# Fitting an antibody to the charged helices of a Rubrobacter receiver domain

The chemical problem at this site is a helical surface that mixes acidic, basic and nonpolar side chains. Covering nonpolar groups is generally favorable, but pulling water away from neighboring charges carries a cost. The target is the cyclic-phosphate processing Receiver domain-containing protein from Rubrobacter, and the binder is an antibody Fv.

Target sequence: METRNQNAAESPVRLWLDDLRPVPDGWTWVKTVEEAVSLIENGRVAEASLDHDLGEGTQEGHRLVLWMAEHGLWPSEAISVHSSNPPGAERMCAVIERYGPYRRIRGTRRFVAVM

Starting Fv: VH: EVQLVQSGAEVKKPGASVKVSCKASGYDFEYSIMYWVRQAPGQGLEWIGEIDAWDGKTNFNEKFKSRATLTVDTSTSTAYLELSSLRSEDTAVYYCARGLNFSYWGQGTLVTVSS VL: DIQMTQSPSSLSASVGDRVTITCKASQNINNWLAWFQQKPGKAPKGLIYSASSLLSGVPSRFSGSGSGTDFTLTISSLQPEDFATYYCQQQYSGRSTFGQGTKVEIK

All the structures and binding effects described here are computed predictions, and none has been measured. Antibody residues carry H: or L: for the heavy or light chain, target residues have no prefix, and numbering is sequential along each chain. Each trial makes a substitution in the incumbent, meaning the best design so far.

## The CDR-H1 and CDR-L1 loops

Trial 1 changes H:tyrosine 31 to phenylalanine in CDR-H1 and ranks worse than the starting design. The substitution keeps the aromatic ring and removes its hydroxyl. Neither design can be placed reliably on the target, so contacts cannot explain the difference.

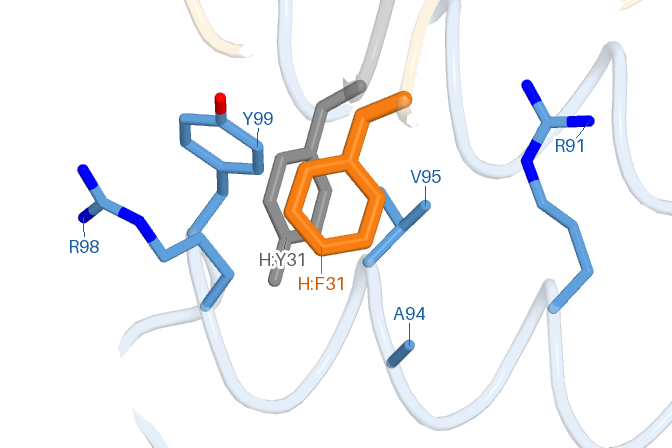
H:tyrosine 31 to phenylalanine, with the old side chain in gray, the new one in orange, and target residues Arg91, Ala94, Val95, Arg98 and Tyr99 in blue. In every panel, a dashed line is a polar contact in that particular model; only those that persist from model to model count as bonds in the text.

Trial 2, H:isoleucine 33 to leucine in the same loop, comes out behind in the prediction. These side chains are equal in size and differ in where they branch. With the docking still uncertain for both, there is no structural explanation to offer.

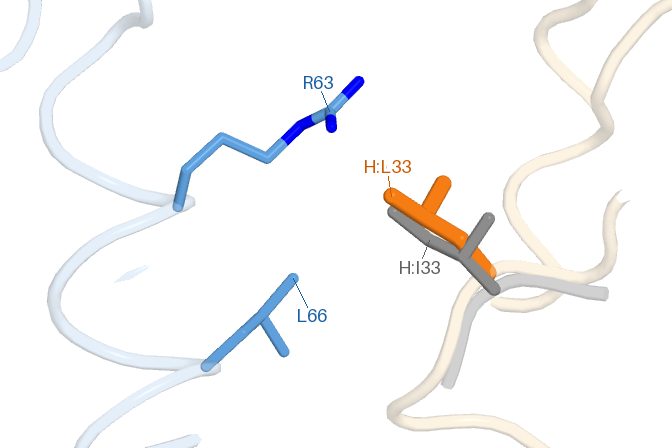
H:isoleucine 33 to leucine, beside target residues Arg63 and Leu66.

Trial 3 changes L:asparagine 30 to tyrosine in CDR-L1 and ranks better, becoming the incumbent. A small amide gives way to a large aromatic group, yet the tyrosine makes no consistent contact with the target, so no direct interaction accounts for the gain. The new incumbent does have a defined position on the target, which lets us read its contacts.

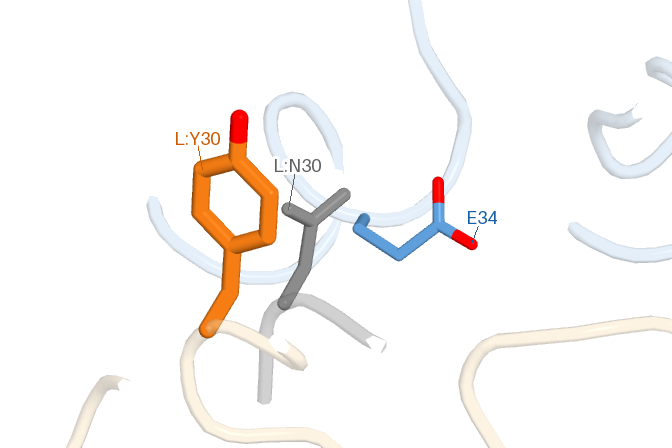
L:asparagine 30 to tyrosine, shown with target residue Glu34.

## The light-chain framework beside His71

In trial 4, L:tyrosine 49 to histidine is predicted to be harmful. This framework tyrosine rests against His71, whereas the histidine variant has no dependable placement. The smaller, more polar ring may cover that part of the target less well.

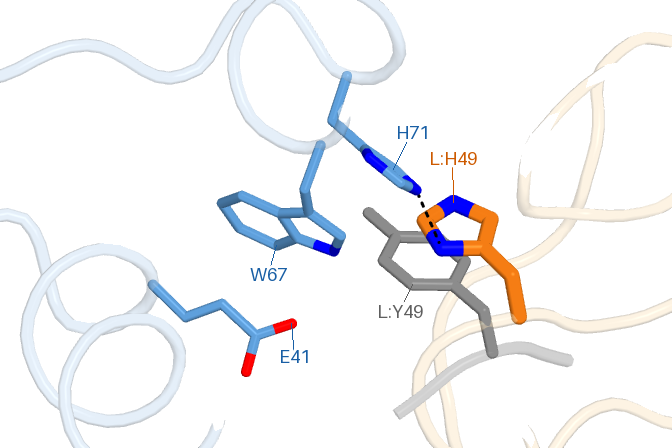
L:tyrosine 49 to histidine, with target residues Glu41, Trp67 and His71.

## Heavy-chain loops against the helices

Trial 5 takes H:aspartate 28 to tyrosine in CDR-H1 and ranks far worse. The aspartate forms a salt bridge with Arg98, and it both hydrogen-bonds to Tyr99 and lies against it. With tyrosine here, the model no longer settles on a binding arrangement. A neutral ring cannot replace the charge pairing, which is a likely reason for the large drop.

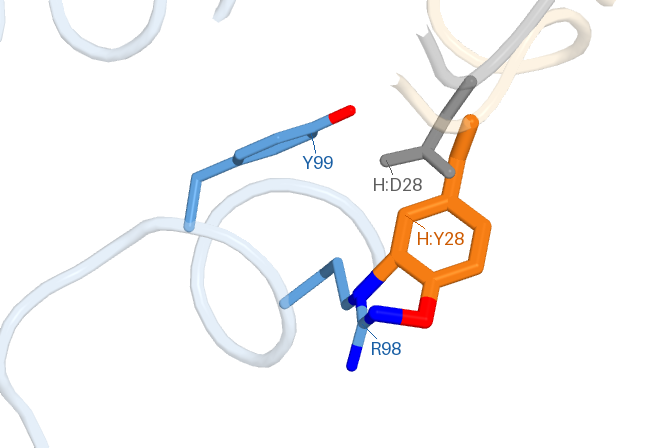
H:aspartate 28 to tyrosine, near target residues Arg98 and Tyr99.

Trial 6, H:tyrosine 31 to aspartate, comes out behind in the prediction. In the incumbent, H:Tyr31 nestles against Ala94, Val95, Arg98 and Tyr99 and has a backbone hydrogen bond to Arg91. The aspartate variant docks unreliably. An acid might look attractive near arginines, but this position seems to need a broad side chain that covers nonpolar surface.

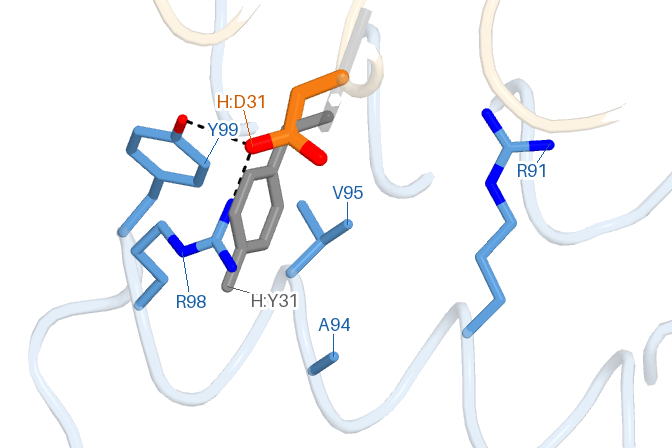
H:tyrosine 31 to aspartate, among target residues Arg91, Ala94, Val95, Arg98 and Tyr99.

In trial 7, H:isoleucine 33 to threonine is predicted to be very harmful. Isoleucine sits against Arg63 and Leu66, and with threonine the complex becomes uncertain. Threonine keeps the branch near the backbone but is smaller and more polar, so it probably gives up useful packing.

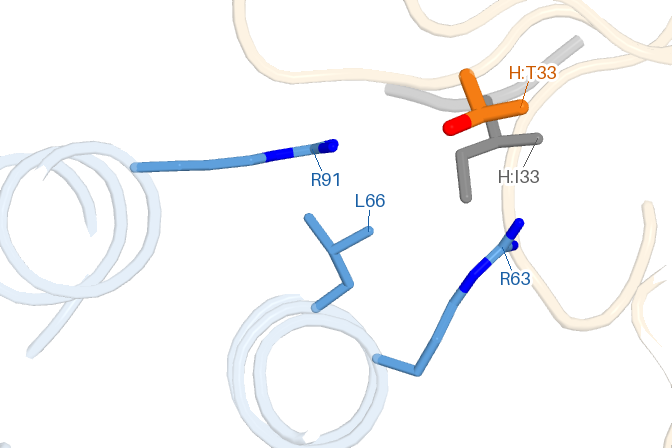
H:isoleucine 33 to threonine, with target residues Arg63, Leu66 and Arg91.

Trial 8 changes H:serine 103 to tyrosine in CDR-H3 and ranks worse. Serine hydrogen-bonds to Glu70, while tyrosine finds no lasting partner on the target. Both have a hydroxyl, but tyrosine holds it much farther from the backbone, presumably in a poor place to meet the glutamate.

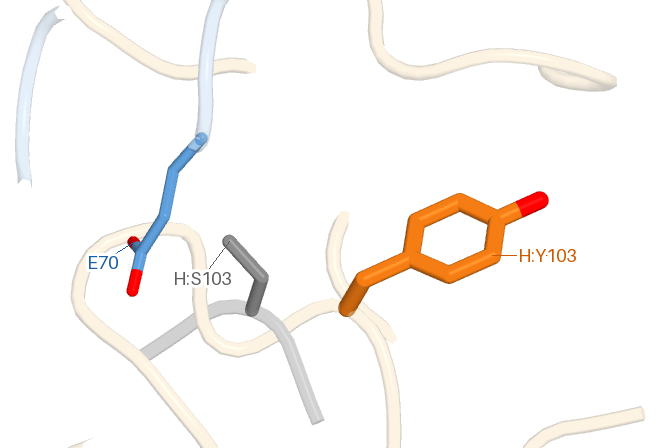
H:serine 103 to tyrosine, shown with target residue Glu70.

Trial 9, H:isoleucine 33 to tyrosine, comes out ahead in the prediction and is carried forward with L:Tyr30. The ring preserves the packing against Arg63 and Leu66, and the residue now hydrogen-bonds to His62 and Arg63. Elsewhere, H:Arg98 gains a salt bridge with target Glu70.

Leucine offered nonpolar bulk here, and threonine offered a hydroxyl on a short side chain, but neither helped. Tyrosine's advantage may be that it combines a packing surface with enough reach to find polar partners.

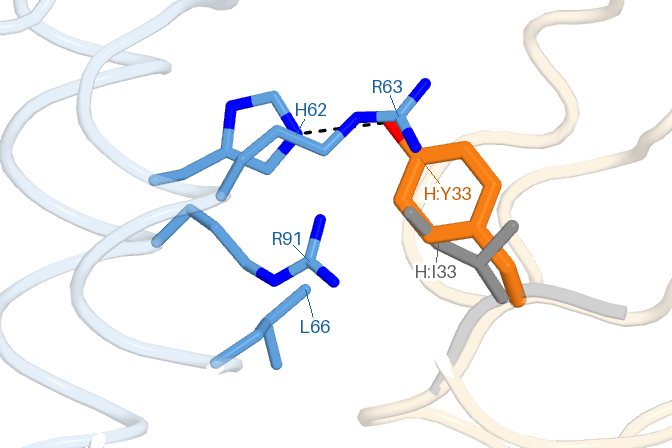
H:isoleucine 33 to tyrosine, beside target residues His62, Arg63, Leu66 and Arg91.

## The light-chain flank at His71 and Glu34

Trial 10 repeats L:tyrosine 49 to histidine on the new incumbent, and it ranks worse. This time the complex stays defined, with histidine keeping the contact against His71 and adding a hydrogen bond to it. An added hydrogen bond therefore does not guarantee a better design. Here it may fail to repay the loss of the larger ring.

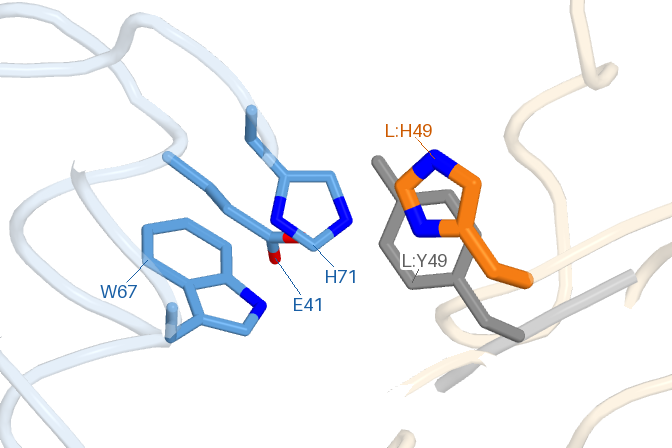
L:tyrosine 49 to histidine, near target residues Glu41, Trp67 and His71.

In trial 11, L:tyrosine 30 to arginine is predicted to be harmful. In the current incumbent the tyrosine leans on Glu34, whereas arginine only grazes Thr32, Glu34 and Thr58 and forms no salt bridge. Other contacts appear: H:Leu100 meets Arg63, and L:Tyr49 hydrogen-bonds to Glu41 and touches Trp67. They apparently do not make up for trading a seated ring for a flexible, unpaired charge.

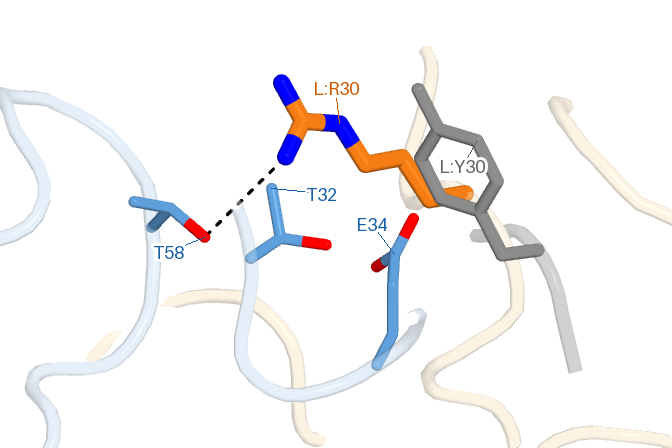
L:tyrosine 30 to arginine, with target residues Thr32, Glu34 and Thr58.

## The heavy chain around Arg63 and Arg91

Trial 12 changes H:glutamate 50 to aspartate in CDR-H2 and comes out far behind in the prediction. Glutamate makes a salt bridge with Arg63, and the aspartate variant has no trustworthy docked structure. The charge is unchanged and the side chain is just one methylene shorter, which suggests that reach is critical to this pairing.

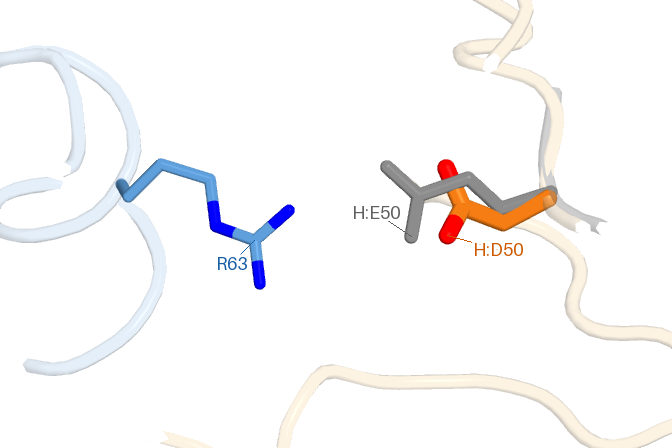
H:glutamate 50 to aspartate, shown with target residue Arg63.

Trial 13, H:tyrosine 31 to asparagine, ranks far worse. Tyrosine still covers Ala94, Val95, Arg98 and Tyr99 and keeps its backbone hydrogen bond to Arg91, while asparagine leaves the antibody's placement unresolved. Because a neutral replacement also loses, charge alone is unlikely to explain the earlier aspartate result. Both lack the ring, and phenylalanine's loss in the starting design hints that the hydroxyl matters too.

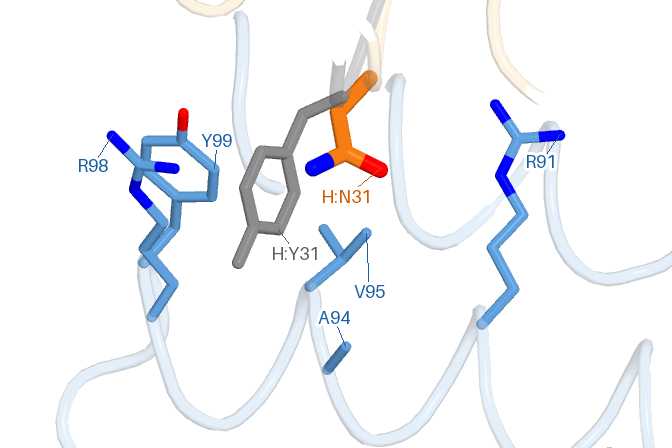
H:tyrosine 31 to asparagine, among target residues Arg91, Ala94, Val95, Arg98 and Tyr99.

## The helices carrying Glu41 and Tyr99

Trial 14 changes L:serine 50 to arginine in CDR-L2 and ranks far better, becoming the incumbent. Serine only brushes Glu41, but arginine forms salt bridges with Glu34 and Glu41 and lies across Val37. Nearby, L:Trp32 gains a hydrogen bond to Glu34 and gives up its contact with Val33.

Glu34, Val37 and Glu41 fall along one face of a helix. Arginine plausibly suits this strip because its broad, positive guanidinium can engage the acids while its hydrocarbon stem offers a surface for the valine. The same residue lost at L:30, so simply putting positive charge in the neighborhood does not seem to be enough.

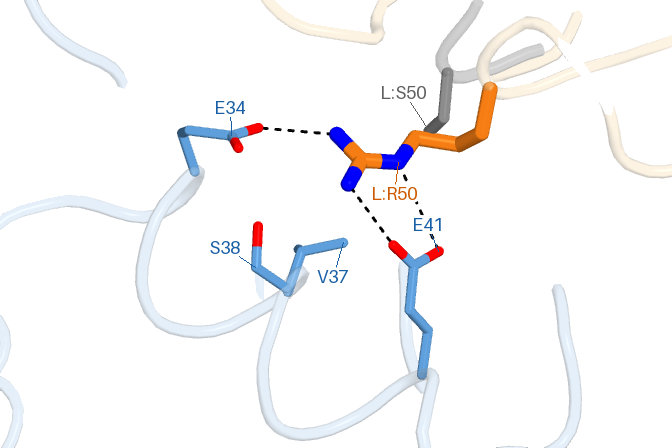
L:serine 50 to arginine, beside target residues Glu34, Val37, Ser38 and Glu41.

In trial 15, H:aspartate 28 to glutamine is predicted to be very harmful. The salt bridge to Arg98 and the hydrogen bond to Tyr99 disappear, leaving only a glancing contact with Tyr99. H:Asn101 newly rests against His71, without rescuing the design. Both neutral replacements at H:28 lose heavily, pointing to the negative charge, although both are also larger than aspartate.

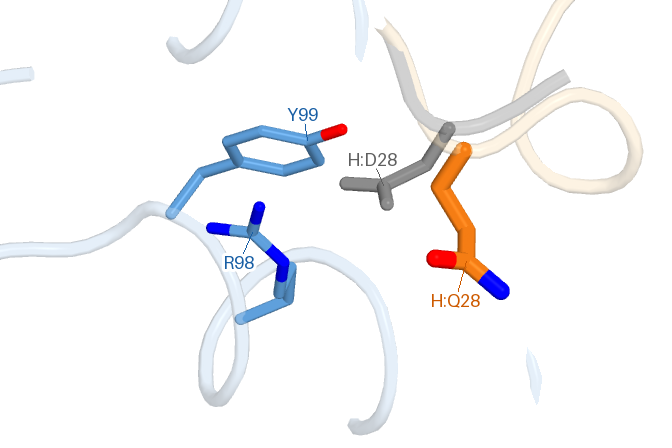
H:aspartate 28 to glutamine, near target residues Arg98 and Tyr99.

## The whole interface

The best design is the incumbent from trial 14, which carries L:asparagine 30 to tyrosine, H:isoleucine 33 to tyrosine and L:serine 50 to arginine. It ranks far better than the start, and its interface is predicted with confidence.

Final Fv: VH: EVQLVQSGAEVKKPGASVKVSCKASGYDFEYSYMYWVRQAPGQGLEWIGEIDAWDGKTNFNEKFKSRATLTVDTSTSTAYLELSSLRSEDTAVYYCARGLNFSYWGQGTLVTVSS VL: DIQMTQSPSSLSASVGDRVTITCKASQNIYNWLAWFQQKPGKAPKGLIYRASSLLSGVPSRFSGSGSGTDFTLTISSLQPEDFATYYCQQQYSGRSTFGQGTKVEIK

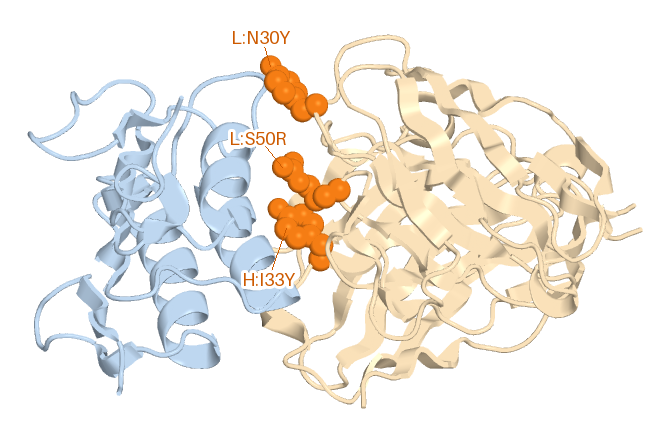
The whole final complex, with the target in pale blue, the binder in pale orange, and the side chains that differ from the start as orange spheres.

The predictions favor a binder whose charges complement each part of the site at a suitable distance. On the heavy chain, that means aspartate at H:28 for Arg98 and the longer glutamate at H:50 for Arg63. On the light chain, it means arginine at L:50, between Glu34 and Glu41.

Around those charges, they favor tyrosines: H:31 over the Ala94 and Val95 patch, H:33 against Arg63 and Leu66 with reach to His62, L:49 against His71, and L:30 beside Glu34. A short hydroxyl side chain suits H:103, opposite Glu70. The final model also pairs H:Asp52 with Arg91, draws packing from H:Trp54, H:Leu100 and L:Trp32, and has a backbone hydrogen bond between L:Tyr92 and Gln59, though no trial tests those positions.

The substitutions to avoid, by these predictions, are those that neutralize H:28, shorten H:50, put a bulky ring at H:103, trade the interface tyrosines for smaller side chains, or add a charge that lands near a partner without pairing with it.